The target is the mitochondrial import inner membrane translocase subunit TIM22 from Coscinodiscophyceae, and the starting design is a 64-residue minibinder with two helices. Every structure and binding outcome here is a computational prediction, with no assay behind it.

Target sequence: MFKACTDCHQRQYDKLKAKCTAMSHEERLALAKRTNAAAMGMIVAGFGCFGGLVGGLWHQMGAGALGAGFGGACGLWFGSCGVFEEAKLILQFDKELTATAAEENEEAV

Starting design: MSDEKKFTKKLLEILDKVAKKVIEKAKSNPENLGKVIIAIGMAHKALFEILEVLDELEEAEEES

The binder's second helix makes most of the contacts. Its middle lies along a greasy stretch of the target that includes I43, F47, F50, F70, W77 and F84, while binder E52 and E61 form salt bridges with target K88 and K33. The first helix reaches target M40, V44, V54, L57 and W58. Each variant makes replacements in the binder and is compared with the parent sequence, meaning the best design so far.

## Positions 49 and 50

Problem: What is the expected binding outcome of E49→L and I50→R?

Solution: Probably much improved binding. Leucine keeps the glutamate's contact with target F84 and adds C81. Arginine gives up target I43, but its long stem still lies against M40 and F84 while it hydrogen-bonds to N36. Both plausibly suit a greasy surface with a polar edge, though their contributions can't be separated. This becomes the parent sequence.

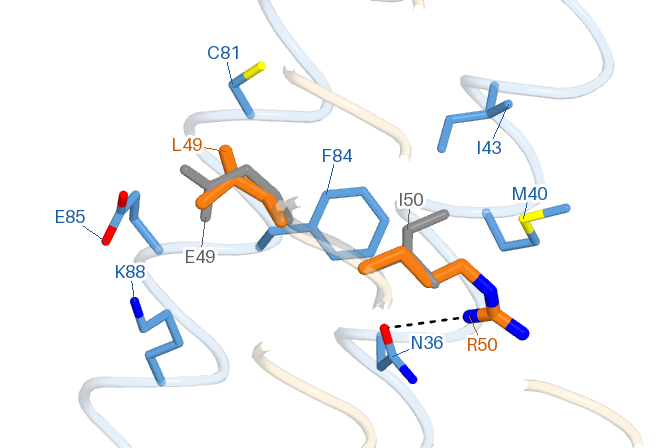
E49→L and I50→R near target N36, M40, C81 and F84, with old side chains gray, new ones orange and target residues blue. In every panel, a dashed line is a polar contact in that particular model; the text counts only contacts that most of the models share.

## Positions 60 and 61

Problem: Do A60→F and E61→P help, hurt or make no difference?

Solution: They are predicted to hurt. Phenylalanine reaches target H25, L29 and K95, more than alanine managed, but proline forfeits the salt bridge to target K33. Proline also lacks the backbone NH that helices rely on, so its costs may outweigh the new packing.

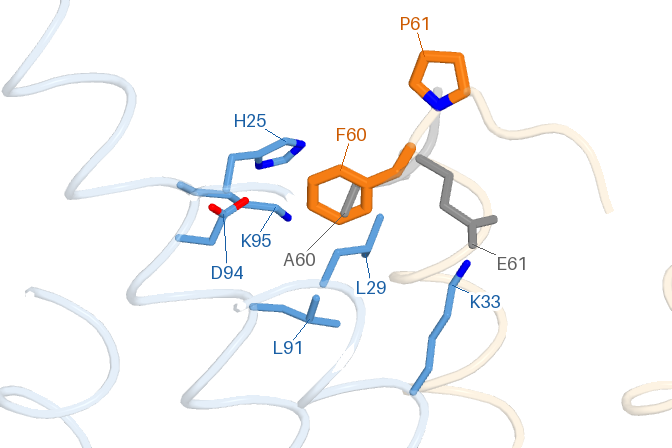
A60→F and E61→P beside target H25, L29, K33 and K95.

## Positions 45, 49 and 64

Problem: Does K45→S with L49→F and S64→A make a better binder than the parent sequence?

Solution: No, a far poorer one is predicted. Serine hardly reaches target C81, which the lysine rested against. Phenylalanine adds target K88, but binder R50 loses its hydrogen bond to target N36, and A64 simply stays beside target H25. Either loss could matter.

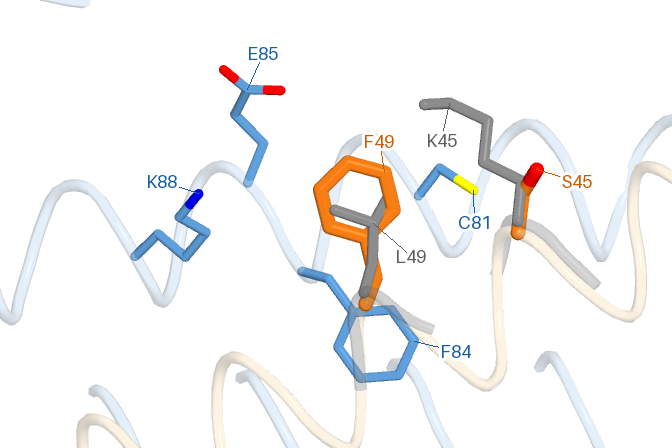
K45→S and L49→F with target C81, F84, E85 and K88.

## Positions 35 and 57

Problem: Would I regret ordering K35→A with L57→S?

Solution: Probably; predicted binding gets worse. Alanine still meets target F70. Serine, however, only grazes target L91, where leucine nestled against both L91 and K33. Losing that hydrophobic cover is a likely cause, though the shorter side chain at 35 may contribute.

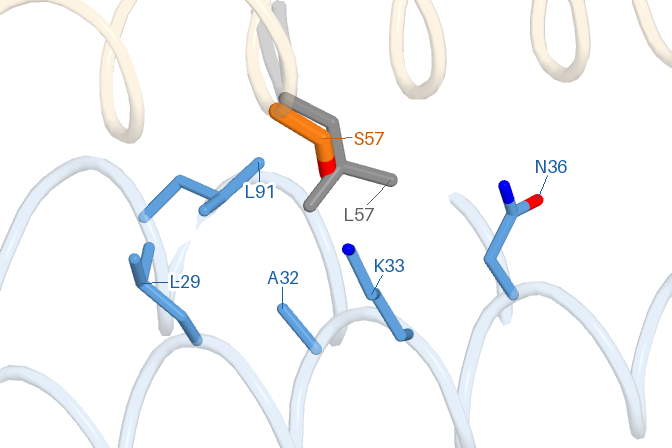
L57→S among target K33, N36 and L91.

## Positions 21, 43 and 54

Problem: How should K21→L, A43→K and L54→M affect binding?

Solution: Expect it to fall sharply. Positions 21 and 54 have little target contact before or after. Lysine at 43 adds target F47 to alanine's contact with W77, putting a long, charged side chain among aromatic rings. Binder M42 loses W77 and R50 loses its hydrogen bond, which suggests crowding.

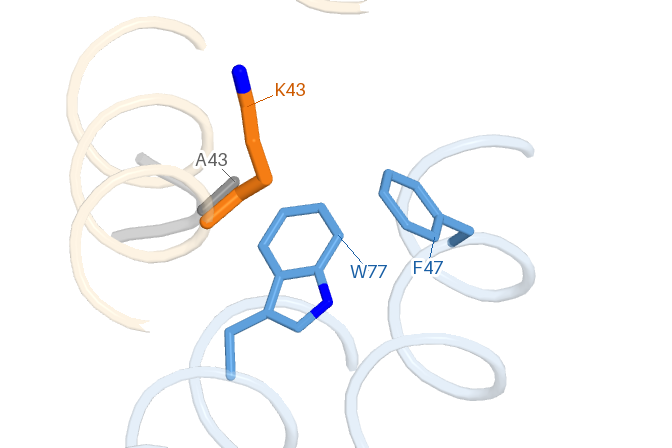
A43→K next to target F47 and W77.

## Positions 26, 39 and 61

Problem: How do A26→F, A39→G and E61→D rate: helpful, harmful or neutral?

Solution: Very harmful, by prediction. Phenylalanine keeps alanine's contact with target L57, although binder K25 loses its own, and aspartate preserves the salt bridge to target K33. Glycine leaves target F50 almost untouched. Since it removes a methyl group and tends to loosen helices, it is a reasonable suspect.

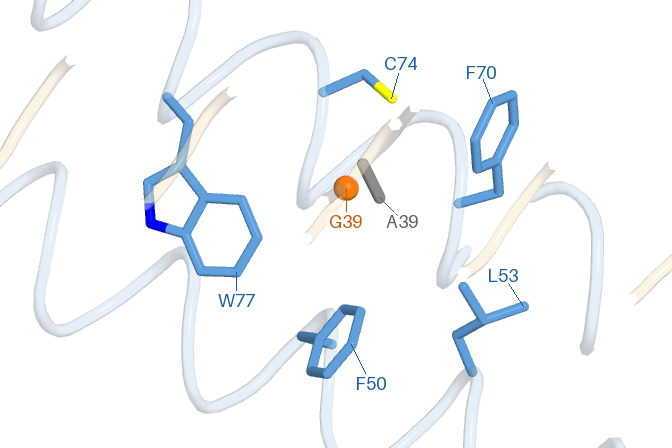
A39→G near target F50 and W77.

## Positions 22, 53 and 64

Problem: Is the version with V22→L, V53→Y and S64→L a better binder?

Solution: No, it is modelled as much poorer. Leucine at 22 extends from target V54 to F50 and W58, and tyrosine trades target F84 for A32, L91 and hydrogen bonds to the backbone. L64 stays by target H25. Meanwhile, binder A26 and I40 lose target L57 and F50, so the added bulk may disturb the fit elsewhere.

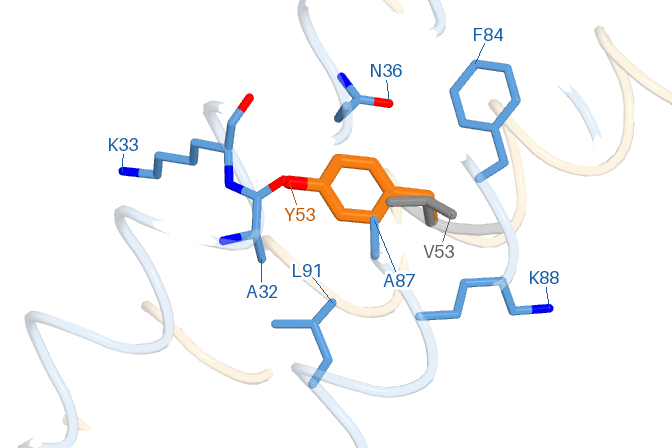
V53→Y among target A32, K33, N36, F84 and L91.

## Positions 42, 50 and 60

Problem: Are M42→Q, R50→I and A60→V an order I'd regret?

Solution: Probably; computed binding gets much worse. Glutamine keeps target W77 but loses C74, bringing a polar group to a greasy patch. Isoleucine regains target I43 at the expense of the hydrogen bond to N36, while valine picks up L29. The replacements at 42 and 50 are both plausible causes.

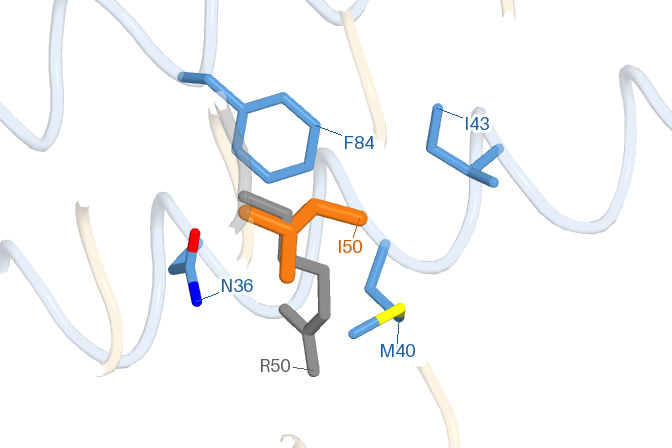
R50→I with target N36, M40, I43 and F84.

## Positions 28, 42 and 49

Problem: What is the expected outcome of S28→E, M42→F and L49→K?

Solution: Probably improved binding. Phenylalanine holds methionine's contacts with target C74 and W77 and adds F78, a natural match for an aromatic patch. Lysine still covers target C81 and F84 and forms a salt bridge with E85, despite the like charge of K88 nearby. Position 28 makes no lasting contact. All three replacements enter the parent sequence, with the credit undivided.

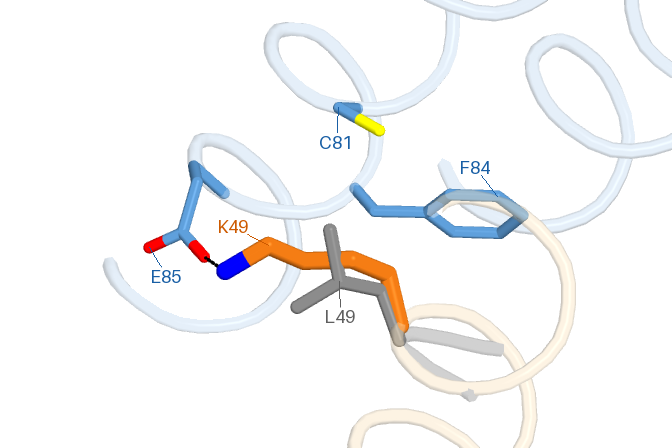
L49→K beside target C81, F84 and E85.

## Positions 1, 32 and 57

Problem: Do M1→S, N32→D and L57→I help, hurt or leave binding alone?

Solution: The prediction is that they help. Position 1 stays clear of the target, aspartate meets target L57 as asparagine did, and isoleucine keeps leucine's contacts with target K33, N36 and L91. Binder E61 gains target L29, but the contacts do little to explain the improvement. All three are carried forward.

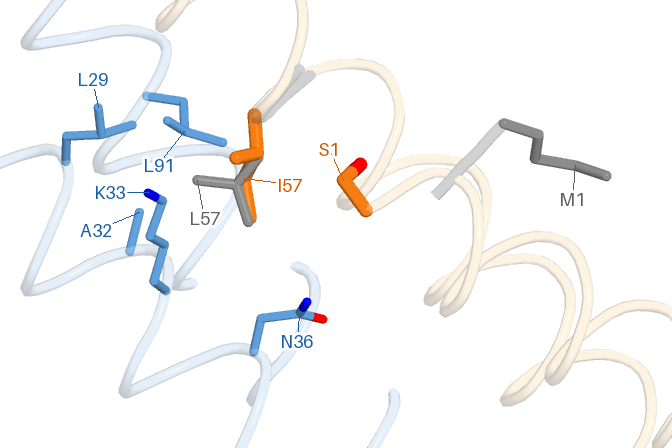
M1→S and L57→I, with target L29, K33, N36 and L91 drawn.

## Positions 46 and 57

Problem: Does A46→L with I57→D bind better than the parent sequence?

Solution: No, predicted binding is far poorer. Leucine adds target W77 to alanine's contact with I43, while aspartate abandons target K33, N36 and L91. The binder shifts, and its K45 and K49 come away from target C81. Crowding at 46 and a charge replacing hydrophobic packing at 57 could each be responsible.

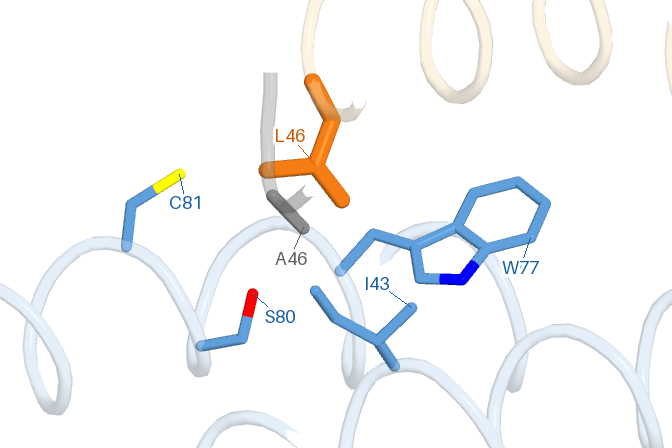
A46→L among target I43, W77, S80 and C81.

## Positions 25 and 52

Problem: Would I be sorry to have ordered K25→V with E52→Y?

Solution: Probably; modelled binding weakens. Valine keeps target W58 but loses L57, which the longer lysine also reached. Tyrosine leans on target K88 without glutamate's salt bridge. It does remove a like-charge pairing with target E85, but that is apparently too little compensation.

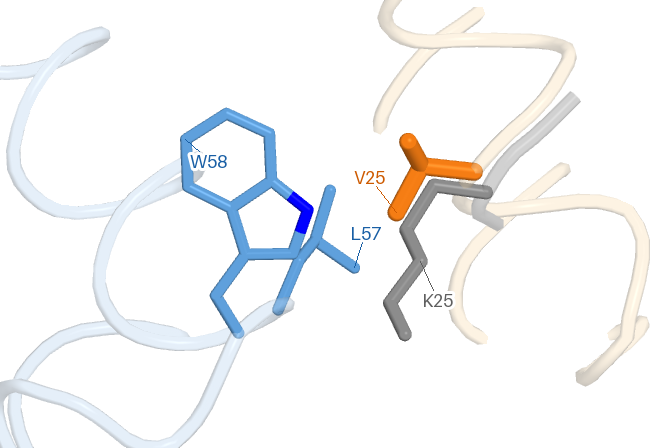
K25→V next to target L57 and W58.

## Positions 35 and 49

Problem: What should we expect from K35→V and K49→M?

Solution: Probably diminished binding. Valine retains target F70 and adds L53. Methionine covers target C81, F84 and E85 as lysine did, but cannot form the salt bridge to E85. That loss may matter, although uncharged leucine served in an earlier parent sequence and the replacement at 35 could share the blame.

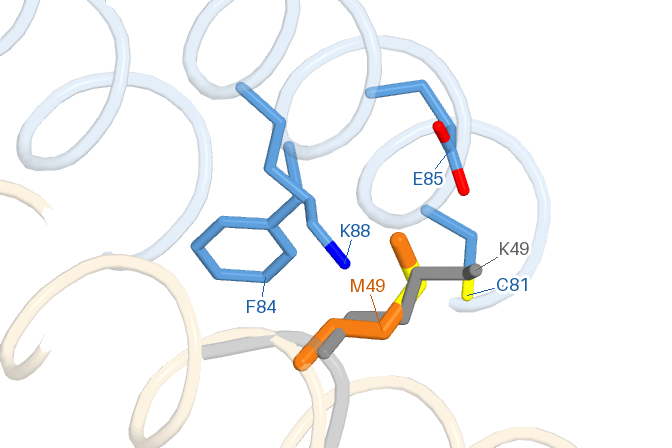
K49→M with target C81, F84, E85 and K88.

## Positions 35 and 50

Problem: Are K35→R and R50→N helpful, harmful or neutral?

Solution: About neutral, as computed. Arginine at 35 keeps target F70 and reaches L66. Asparagine at 50 loses target M40 but retains F84 and the hydrogen bond to N36. That bond may matter more than the side chain supplying it, or a gain and a loss may cancel. The parent sequence stays.

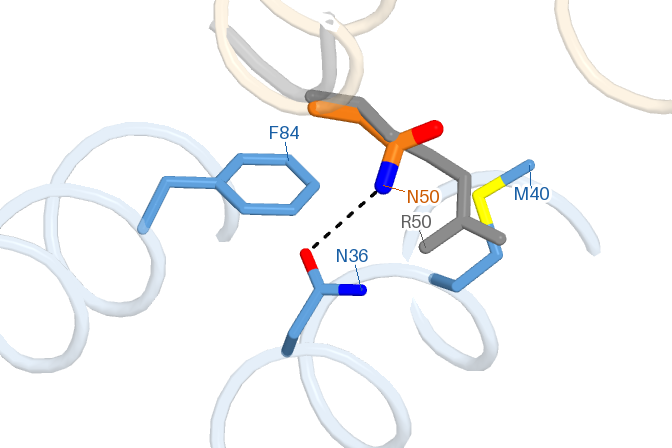
R50→N near target N36, M40 and F84.

## Positions 36 and 64

Problem: Do V36→Y and S64→F give a better binder?

Solution: No, a poorer one is predicted. Where valine only brushed target L53 and L57, tyrosine presses against both and hydrogen-bonds to the backbone of L53. Phenylalanine adds target T98 to H25. Yet binder A26 and D32 both lose target L57, suggesting that the tyrosine displaces existing packing.

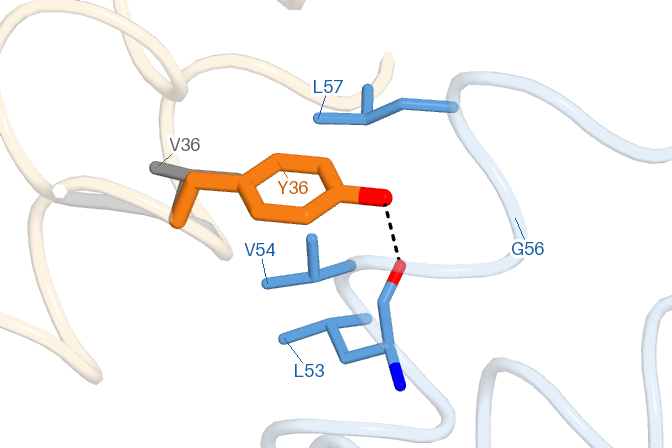
V36→Y beside target L53, V54, G56 and L57.

## Positions 35, 42 and 47

Problem: Would ordering K35→N, F42→Y and L47→Q be cause for regret?

Solution: Probably; predicted binding drops steeply. Asparagine still meets target F70, tyrosine keeps C74, W77 and F78, and glutamine keeps I43. Binder A26 loses target L57, but the contacts otherwise explain little. Each replacement puts an amide or hydroxyl against a greasy surface, where giving up water may be costly.

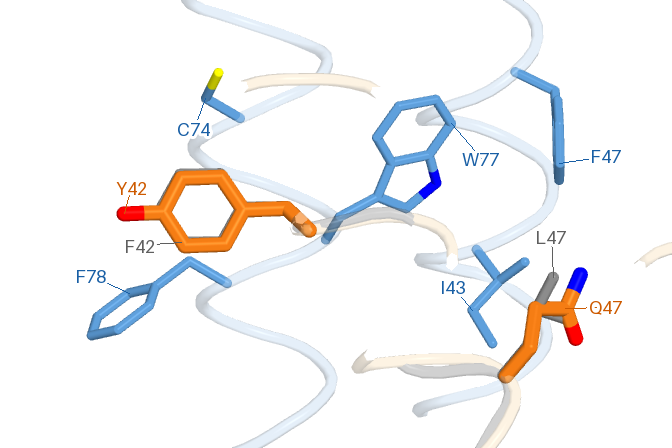
F42→Y and L47→Q with target I43, F47, C74, W77 and F78.

## Positions 42, 43 and 46

Problem: What binding outcome is expected from F42→E, A43→L and A46→I?

Solution: Probably greatly diminished binding. Glutamate loses target C74 and only skims W77 and F78, the patch phenylalanine covered. Leucine gains target F47 and isoleucine gains W77 and C81, but binder K45 loses C81. A charge at the aromatic patch and extra bulk in place of the alanines are both credible causes.

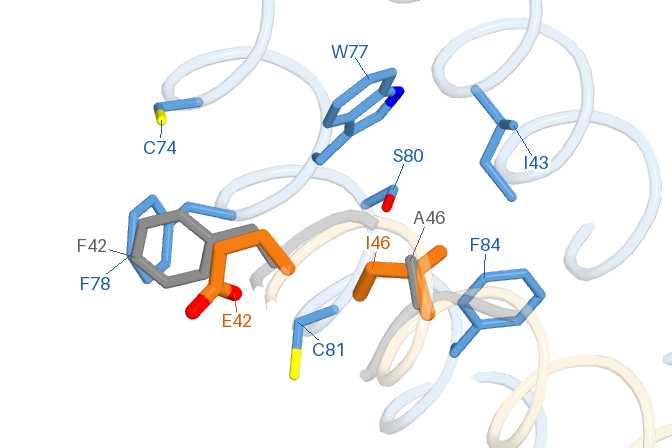
F42→E and A46→I among target I43, C74, W77, F78 and C81.

## The resulting design

The best design overall carries M1→S, S28→E, N32→D, M42→F, E49→K, I50→R and L57→I. It is predicted to bind far better than the starting design, and its interface is modelled with confidence.

Final sequence: SSDEKKFTKKLLEILDKVAKKVIEKAKENPEDLGKVIIAIGFAHKALFKRLEVLDEIEEAEEES

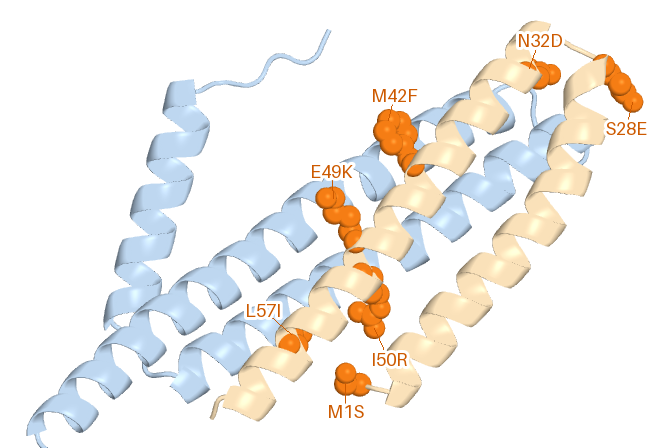
The whole final complex, with the target pale blue, the binder pale orange and the side chains that differ from the start as orange spheres.

## What this target wants

Because the replacements came in groups, the preference at any one position is an inference. The predictions favor a hydrophobic face along the second helix: phenylalanine at binder 42 against target C74, W77 and F78, leucine at 47 against I43, and isoleucine or leucine at 57 against L91. They also favor alanine at binder 39, 43 and 46, facing target F50, W77 and I43, and the compact valine at 53.

Around that core, they favor side chains that reach polar partners. Binder 50 does best with a hydrogen bond to target N36, from arginine or perhaps asparagine. Binder K49, E52 and E61 pair with target E85, K88 and K33. Long, basic side chains suit binder 25, 35 and 45, probably because their stems can lie along nonpolar target residues.

The predictions argue against polar or charged groups at binder 42, 47 and 57, larger residues at 43 and 46, and glycine at 39 or proline at 61. Large rings at 36, 53 and 60 also call for caution: each made new contacts, yet each appeared in a variant predicted to bind worse.